# A nanobody against a PadR-domain protein, mutation by mutation

## The starting design

The starting design is a 113-residue nanobody that lays its three binding loops, the CDRs, across a mostly helical surface. Its target is a transcription regulator PadR N-terminal domain-containing protein from unclassified Theionarchaea. Every structure and binding effect here is a computed estimate, presumably reasonable but not measured.

Target sequence: MDKISERMLITIYGLGIKEEKRPSVDRIPPHCSSSGLKAIFSDIPKTTFYRKLNKLEKDKYILIKKKKRLSRYYEIINGQKIVIPSKYSQSREVKLTEKGKEIVSGLLISEFLTNIDVYFGKKRKRILFIDAVEYIRTHYQVEIHTALFHLWHHIWKRNLPIDLRDLGERITKER

Starting binder: DVQLVESGGGLVQPGGSLRLSCAASESISRFILMAWYRQGPGEQRELVAVIFLNGLTYYADSVKGRFTISRDNAKNMVYLLMSNLRPEDTAVYYCNRFPRGPWGQGTQVTVSS

This is the structural model for those sequences.
Amino acid sequence: MDKISERMLITIYGLGIKEEKRPSVDRIPPHCSSSGLKAIFSDIPKTTFYRKLNKLEKDKYILIKKKKRLSRYYEIINGQKIVIPSKYSQSREVKLTEKGKEIVSGLLISEFLTNIDVYFGKKRKRILFIDAVEYIRTHYQVEIHTALFHLWHHIWKRNLPIDLRDLGERITKER
Amino acid sequence: DVQLVESGGGLVQPGGSLRLSCAASESISRFILMAWYRQGPGEQRELVAVIFLNGLTYYADSVKGRFTISRDNAKNMVYLLMSNLRPEDTAVYYCNRFPRGPWGQGTQVTVSS
Repeated sequence: MDKISERMLITIYGLGIKEEKRPSVDRIPPHCSSSGLKAIFSDIPKTTFYRKLNKLEKDKYILIKKKKRLSRYYEIINGQKIVIPSKYSQSREVKLTEKGKEIVSGLLISEFLTNIDVYFGKKRKRILFIDAVEYIRTHYQVEIHTALFHLWHHIWKRNLPIDLRDLGERITKER
Repeated sequence: DVQLVESGGGLVQPGGSLRLSCAASESISRFILMAWYRQGPGEQRELVAVIFLNGLTYYADSVKGRFTISRDNAKNMVYLLMSNLRPEDTAVYYCNRFPRGPWGQGTQVTVSS
């Protein structure tokens, strides 16, 4: 299994990731939808992303189900924004199978044992990923899924050393 | 430091079952991962099973389908239910938060006729 597919499975799992407001490209998807996952993997060509997603379903690591949700939009009337609930829309919800969970459990163990470079104040340290998660969770009193989302987003997309205090402060401001 | 006390080991015949217990001195709900390890005679310590805070489990291939890890965060307990035991399961079993030591004394499991 290639690295992108592994990261897709880990993201689908997400240790209980939930939406705090409307999804965006910079936020965790609320229901782990196929379109929300594509937004997280925005640097992957669309055809490549859906080919990998469909292969994960074909190999029975994931299930994709249609799910209705209330659509909400707004119109500009006389210069004012009026929020109008219009109708149900469908989304494609992505969930792990038991086979998918078994693979993800091993992948998560490997990820938590990965050493990462971080800044702690002005000192550069090399620590285990699980220690970075525990630090953000405990010192900034954030939920584990929030800590994981920001750390994975930073590592997977930026590939730069992380300043854990700057990251923790940014997380608390975005609440 | 958290203190972890393993218990429930003993002598059992092949095919038998045992339930190991791990009592923690403080709340285990703060730990993302709790694990069981084992060390057989002349062997290095190996990971047996991991349980995540949200109930996801991981098992070494050698014990998959025979062992079940569980955690009770309210009672600060971690359990390992071992079934269909074999002589190669003979080891000292250790409970800890993953992936750390230091290690306690553990609990001895001996599978012999």

Numbering is sequential along each chain and follows no antibody scheme. Residues belong to the binder unless marked as the target's.

In CDR1, the Arg30 backbone hydrogen-bonds to target Arg137, Ile32 meets target Val133, Glu134 and Ile144, and Leu33 rests on target Phe112 and Ile130. In CDR2, Val50, Phe52 and Tyr58 gather around target Ile109, Asn54 and Leu56 touch target Tyr13, and the Thr57 backbone bonds to target Ser105. In CDR3, Phe98 and Pro99 cover target Leu113. Salt bridges join Arg100 to target Asp131 and framework Lys64 to target Glu102.

Each round mutates the reference, meaning the best design so far, and is judged against it.

## Round 1: p.Asn54Asp/p.Tyr58Asp

These mutations leave the binder's predicted hold on the target tighter than at the start. Asp54 keeps asparagine's hydrogen bond to target Tyr13 and adds one to target His145, a good partner for a carboxylate. Asp58 gives up the ring's contact with target Gly106 but hydrogen-bonds to target Ser105. Either mutation could be responsible, and both enter the reference.

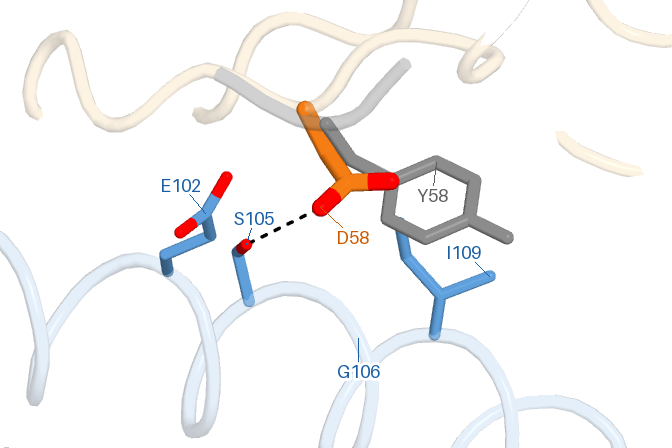
Position 58 in p.Tyr58Asp, with the old side chain gray, the new one orange, and target Glu102, Ser105, Gly106 and Ile109 blue. In every panel, a dashed line is a polar contact in that particular model; the text goes by what most predictions agree on, which may be fewer bonds.

## Round 2: p.Leu33Phe/p.Leu56Ala

This variant, set against the reference, is predicted to be a far weaker binder. Leu33 lay against target Phe112 and Ile130, and Leu56 against target Tyr13, Lys101 and Ser105. The variant cannot be placed reliably, so crowding at 33 and lost packing at 56 are only guesses.

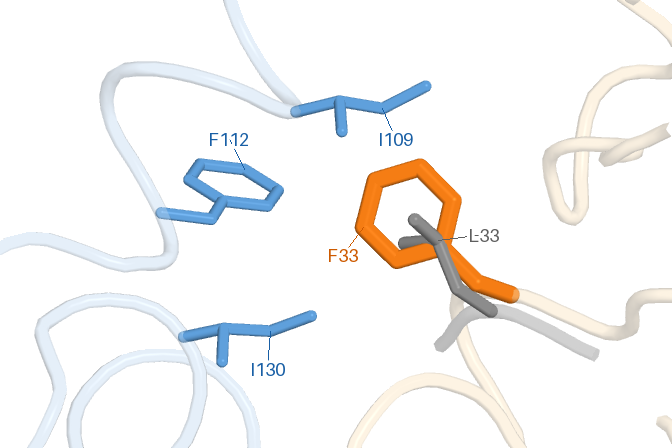
The p.Leu33Phe site with target Ile109, Phe112 and Ile130.

## Round 3: p.Ser29Gly/p.Asp54Glu

This form is modelled to grip the target less tightly. Gly29 preserves serine's backbone bond to target Arg137. Glu54 touches target Ile17 and abandons the bonds to target Tyr13 and His145. Its charge is unchanged, so length may be the problem, although glycine's flexibility could contribute.

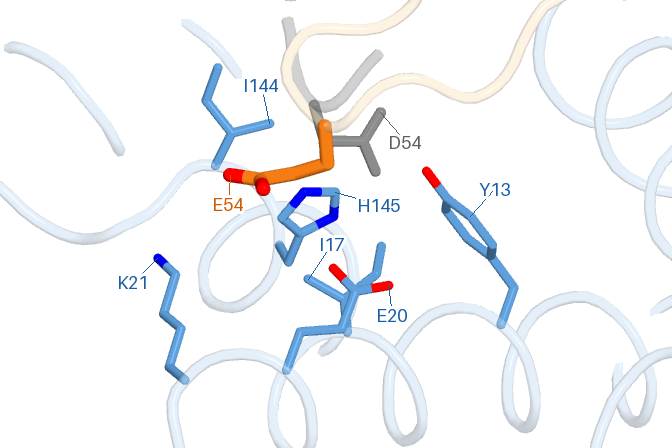
The p.Asp54Glu site with target Tyr13, Ile17 and His145.

## Round 4: p.Arg97Val

The computed binding outcome, compared with the reference, is a loss. Arg97 forms a salt bridge with target Glu134, whereas short, neutral valine finds no lasting partner. A new contact between Pro99 and target Ile130 apparently cannot compensate.

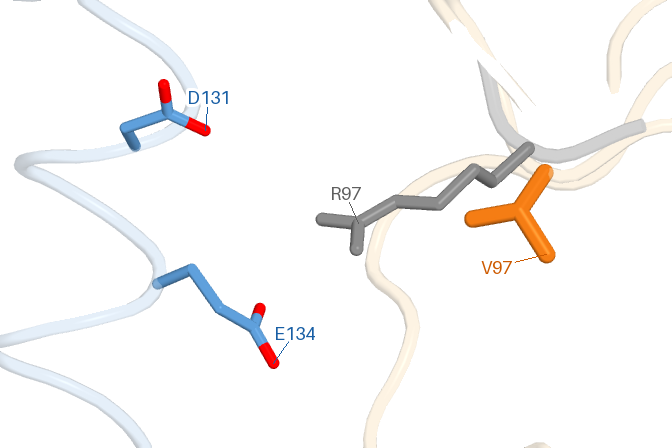
The p.Arg97Val site with target Asp131 and Glu134.

## Round 5: p.Arg30Trp/p.Leu56His

Predicted affinity stands far below that of the reference. Trp30 settles against target Arg137, Thr138 and Gln141, where arginine only grazed the surface. His56 bonds to target Ser105 but loses leucine's contact with target Tyr13. Leu33, Val50 and Phe52 also shed hydrophobic contacts, which may outweigh anything tryptophan adds.

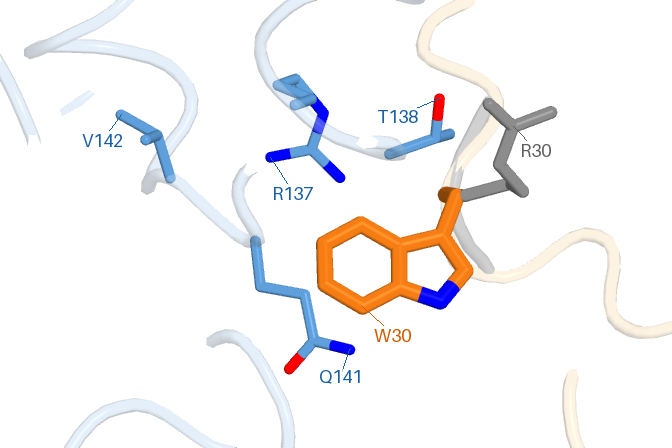
The p.Arg30Trp site with target Arg137, Thr138 and Gln141, the old binder overlaid on the new pose.

## Round 6: p.Leu33Phe/p.Pro99Asp

The pair leaves the modelled hold much looser, and no trustworthy pose emerges. Pro99 lay against target Leu113 and Leu128, a greasy setting that presumably disfavors a charge. Phenylalanine again replaces Leu33 beside target Phe112, so the blame cannot be assigned.

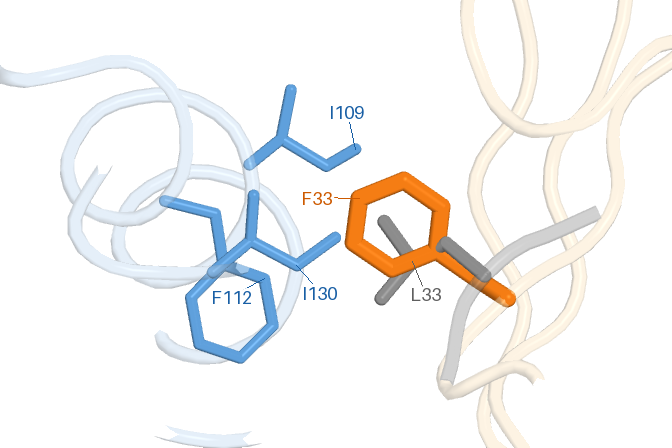
The p.Leu33Phe site beside target Ile109, Phe112 and Ile130.

## Round 7: p.Leu33Val/p.Phe98Val

This variant is expected to be a far weaker binder than the reference. Val33 retains leucine's partners and adds target Ile109. Val98 only brushes the surface where phenylalanine covered target Ile109 and Leu113, and Asp58 loses target Ile109. Shrinking both side chains plausibly leaves the hydrophobic center underfilled.

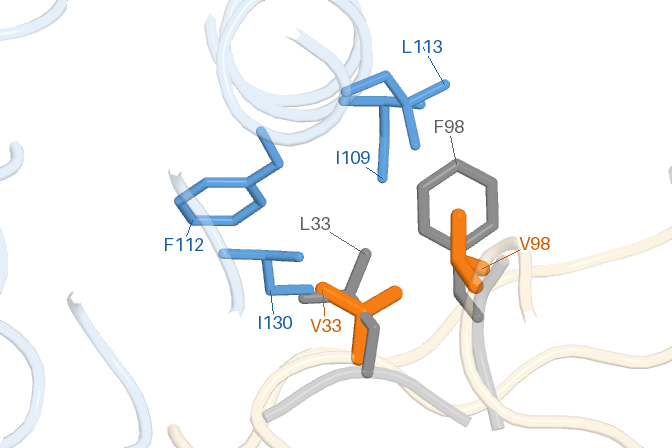
The p.Leu33Val/p.Phe98Val sites with target Ile109, Phe112, Leu113 and Ile130.

## Round 8: p.Leu53Ile/p.Leu56Phe

This form is predicted to grip much less tightly. Ile53 keeps leucine's contact with target Arg137 and adds target Ile144. Phe56 stays against target Tyr13 and Lys101 but loses target Ser105. A rigid ring may fit poorly there, though this round does not separate the mutations.

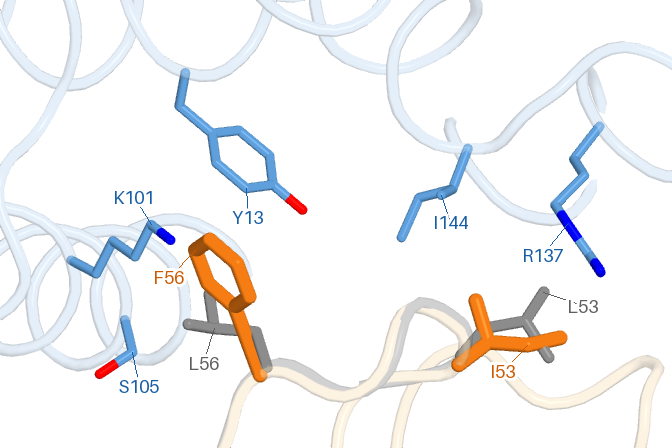
The p.Leu53Ile/p.Leu56Phe sites with target Tyr13, Lys101, Ser105, Arg137 and Ile144.

## Round 9: p.Phe98Leu

The predicted binding outcome is a wash, and the reference keeps Phe98. Leucine loses the ring's contact with target Ile109 and only skims target Leu113 and Ile130. Meanwhile Ile32 reaches target Ile130, perhaps offsetting the loss.

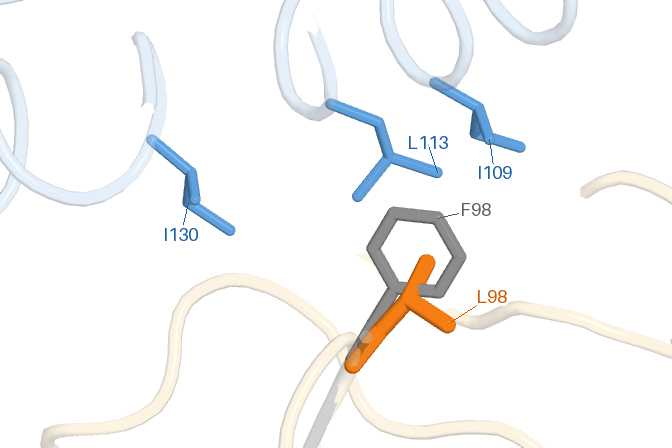
The p.Phe98Leu site with target Ile109, Leu113 and Ile130.

## Round 10: p.Leu33Tyr

Computed affinity falls far below that of the reference. Tyr33 keeps target Phe112 but trades target Ile130 for Ile109. Phe52 leaves target Ser105, Leu108 and Ile109 for target Tyr13 and Ile144. This single mutation suggests that a ring at 33 displaces neighboring packing.

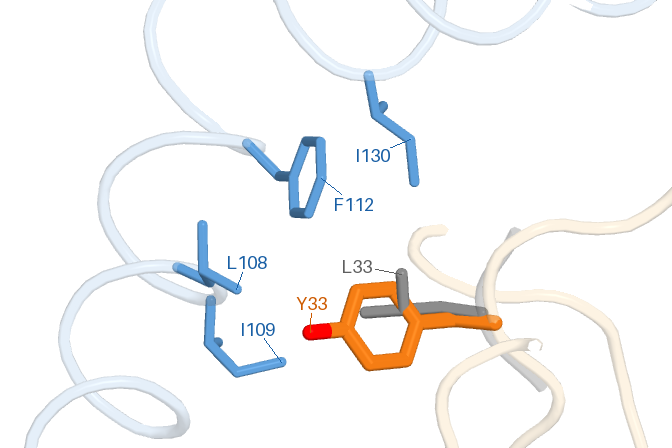
The p.Leu33Tyr site with target Leu108, Ile109, Phe112 and Ile130.

## Round 11: p.Leu56Tyr/p.Pro99Arg

These mutations leave the predicted hold far looser, with no dependable pose to inspect. A ring replaces leucine beside target Tyr13, and a charge replaces proline beside target Leu113 and Leu128. Either could be disruptive.

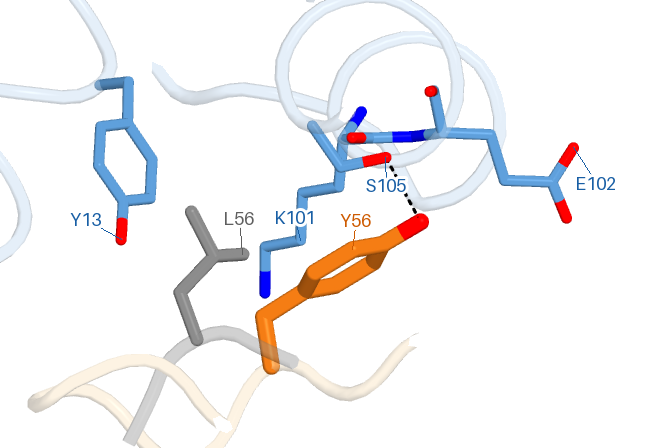
The p.Leu56Tyr site with target Tyr13, Lys101 and Ser105.

## Round 12: p.Arg97Thr

Set against the reference, this variant is modelled as a weaker binder. Threonine, like valine, loses the salt bridge to target Glu134, so polarity without reach or charge seems insufficient. Leu53 also parts from target Arg137, and Asp54 from target His145.

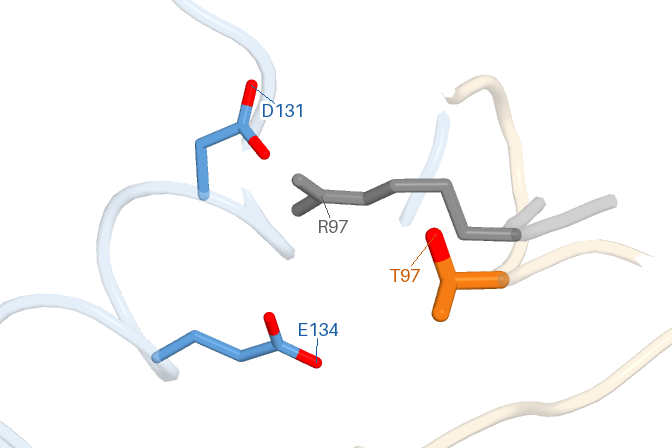
The p.Arg97Thr site with target Asp131 and Glu134.

## Round 13: p.Ile32Tyr/p.Leu56Ser

This form is expected to grip far less tightly. Ile32 nestled among target Val133, Glu134 and Ile144, where tyrosine may be too bulky, and serine offers target Tyr13 less surface than leucine. The pose is too uncertain to test either idea.

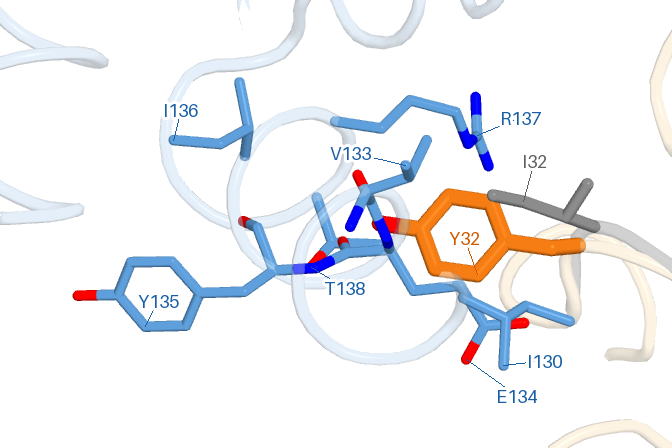
The p.Ile32Tyr site with target Val133, Glu134 and Arg137, the variant overlaid on the earlier design's pose.

## Round 14: p.Asp58Glu

The modelled binding outcome is a loss. Glu58 keeps aspartate's contacts with target Ser105 and Ile109, so these do not explain it. The cost may be indirect: Phe52 exchanges target Phe112 for Tyr13, Leu53 leaves target Arg137, and Asp54 loses its bond to target His145.

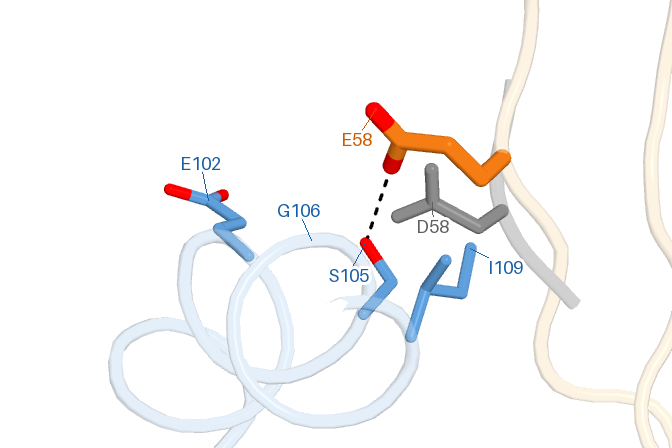
The p.Asp58Glu site with target Glu102, Ser105 and Ile109.

## Round 15: p.Leu56Trp

Predicted affinity stands far below that of the reference, and no reliable pose appears. Here position 56 alone is responsible. The space leucine occupies among target Tyr13, Lys101 and Ser105 probably cannot accommodate tryptophan.

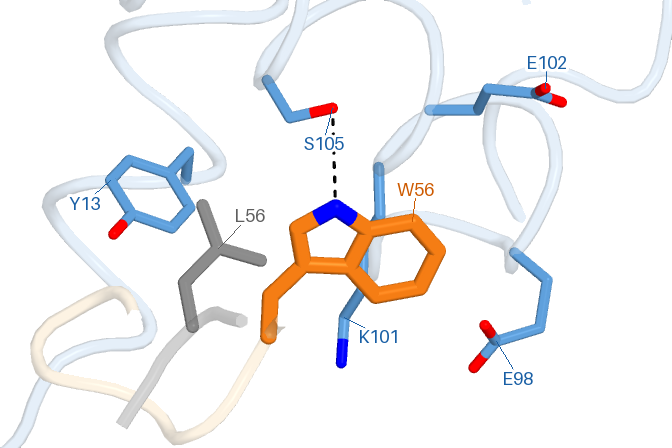
The p.Leu56Trp site with target Tyr13, Lys101 and Ser105.

## Round 16: p.Arg30Glu/p.Leu53Glu

The pair leaves the computed hold much looser. Glu53 turns leucine's contact with target Arg137 into a salt bridge and touches target Ile144, while position 30 remains marginal. However, Ser29 loses its backbone bond to target Arg137. The bridge may not repay that loss and the cost of stripping water from a charge.

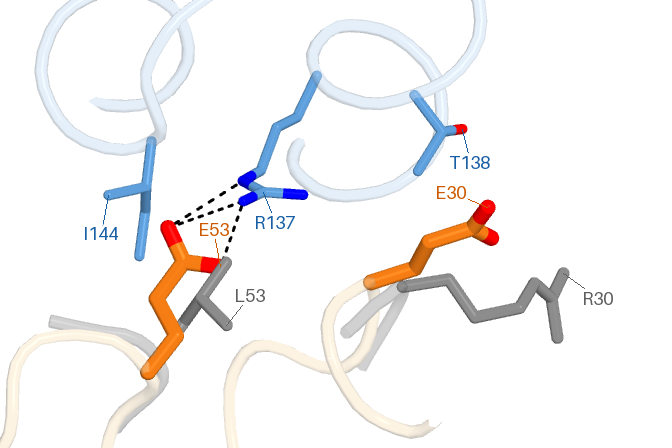
The p.Arg30Glu/p.Leu53Glu sites with target Arg137, Thr138 and Ile144.

## Round 17: p.Leu53Ile/p.Phe98Tyr

This variant is predicted to be a stronger binder than the reference. Tyr98 preserves the ring's contacts with target Ile109 and Leu113 and adds a hydrogen bond to the target Ile109 backbone, presumably through its hydroxyl. Ile53 again adds target Ile144, and Ile32 gains target Ile130. Neither mutation can claim sole credit, and both carry forward.

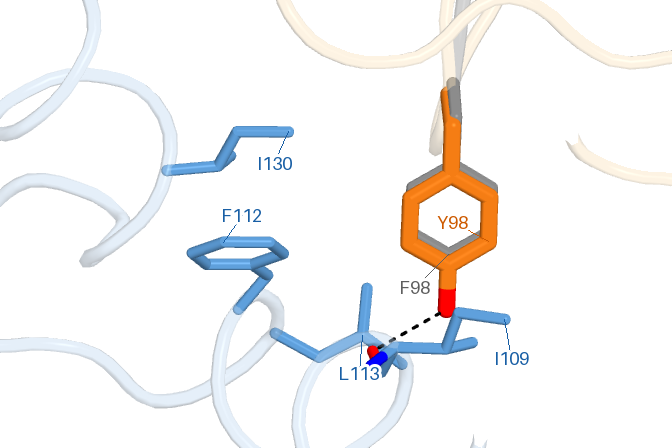
The p.Phe98Tyr site with target Ile109, Phe112, Leu113 and Ile130.

## Round 18: p.Asp58Tyr

This form is modelled to grip more tightly and becomes the reference. The restored tyrosine trades aspartate's hydrogen bond for contact across target Ser105, Gly106 and Ile109. Thr57 regains its backbone bond to target Ser105 and Lys64 its bridge to target Glu102, though Arg97 loses a bridge to target Asp131. In hindsight, the first round's gain probably came from Asp54.

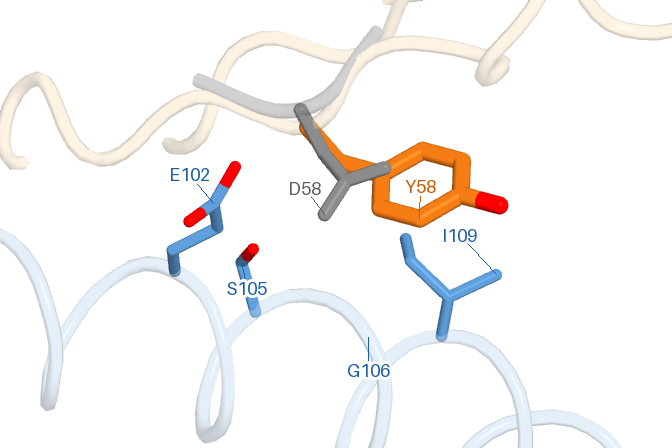
The p.Asp58Tyr site with target Glu102, Ser105, Gly106 and Ile109.

## The final design

The best design carries p.Leu53Ile/p.Asn54Asp/p.Phe98Tyr. Its interface is confidently modelled, and its predicted binding is far better than at the start.

Final binder: DVQLVESGGGLVQPGGSLRLSCAASESISRFILMAWYRQGPGEQRELVAVIFIDGLTYYADSVKGRFTISRDNAKNMVYLLMSNLRPEDTAVYYCNRYPRGPWGQGTQVTVSS

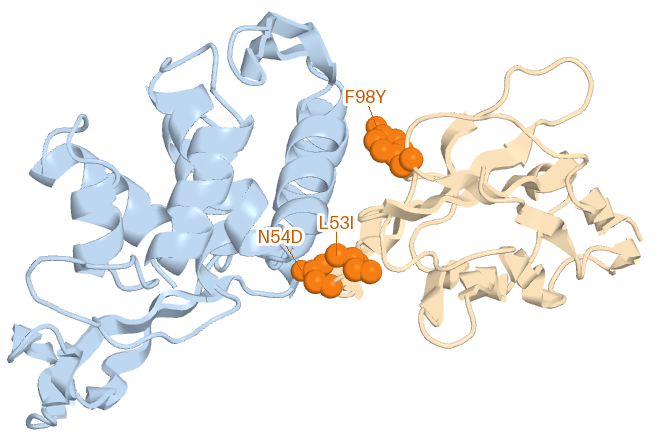
The final complex, with the target pale blue, the binder pale orange and side chains that differ from the start as orange spheres.

## What this target wants

The predictions favor closely fitted hydrophobic cover over target Ile109, Phe112, Leu113 and Ile130, supplied by Ile32, Leu33, Val50, Phe52, Pro99 and tyrosines at 58 and 98. Leucine is preferred at 33 and 56. Every variant altering either fares far worse, although only Tyr33 and Trp56 are tested alone.

Around that center, they favor polar groups with suitable reach: a short carboxylate at 54 for target Tyr13 and His145, and a long positive side chain at 97 for target Glu134. The best design also sets Ile53 against target Arg137 and Ile144 and retains the Lys64 and Arg100 salt bridges, which no mutation probes directly.

The predictions argue against rings at 33 or 56 and short neutral residues at 97. More tentatively, because the evidence comes from paired mutations, they discourage charges at 99, glutamates at 30 and 53 together, and shrinking 33 and 98 at once.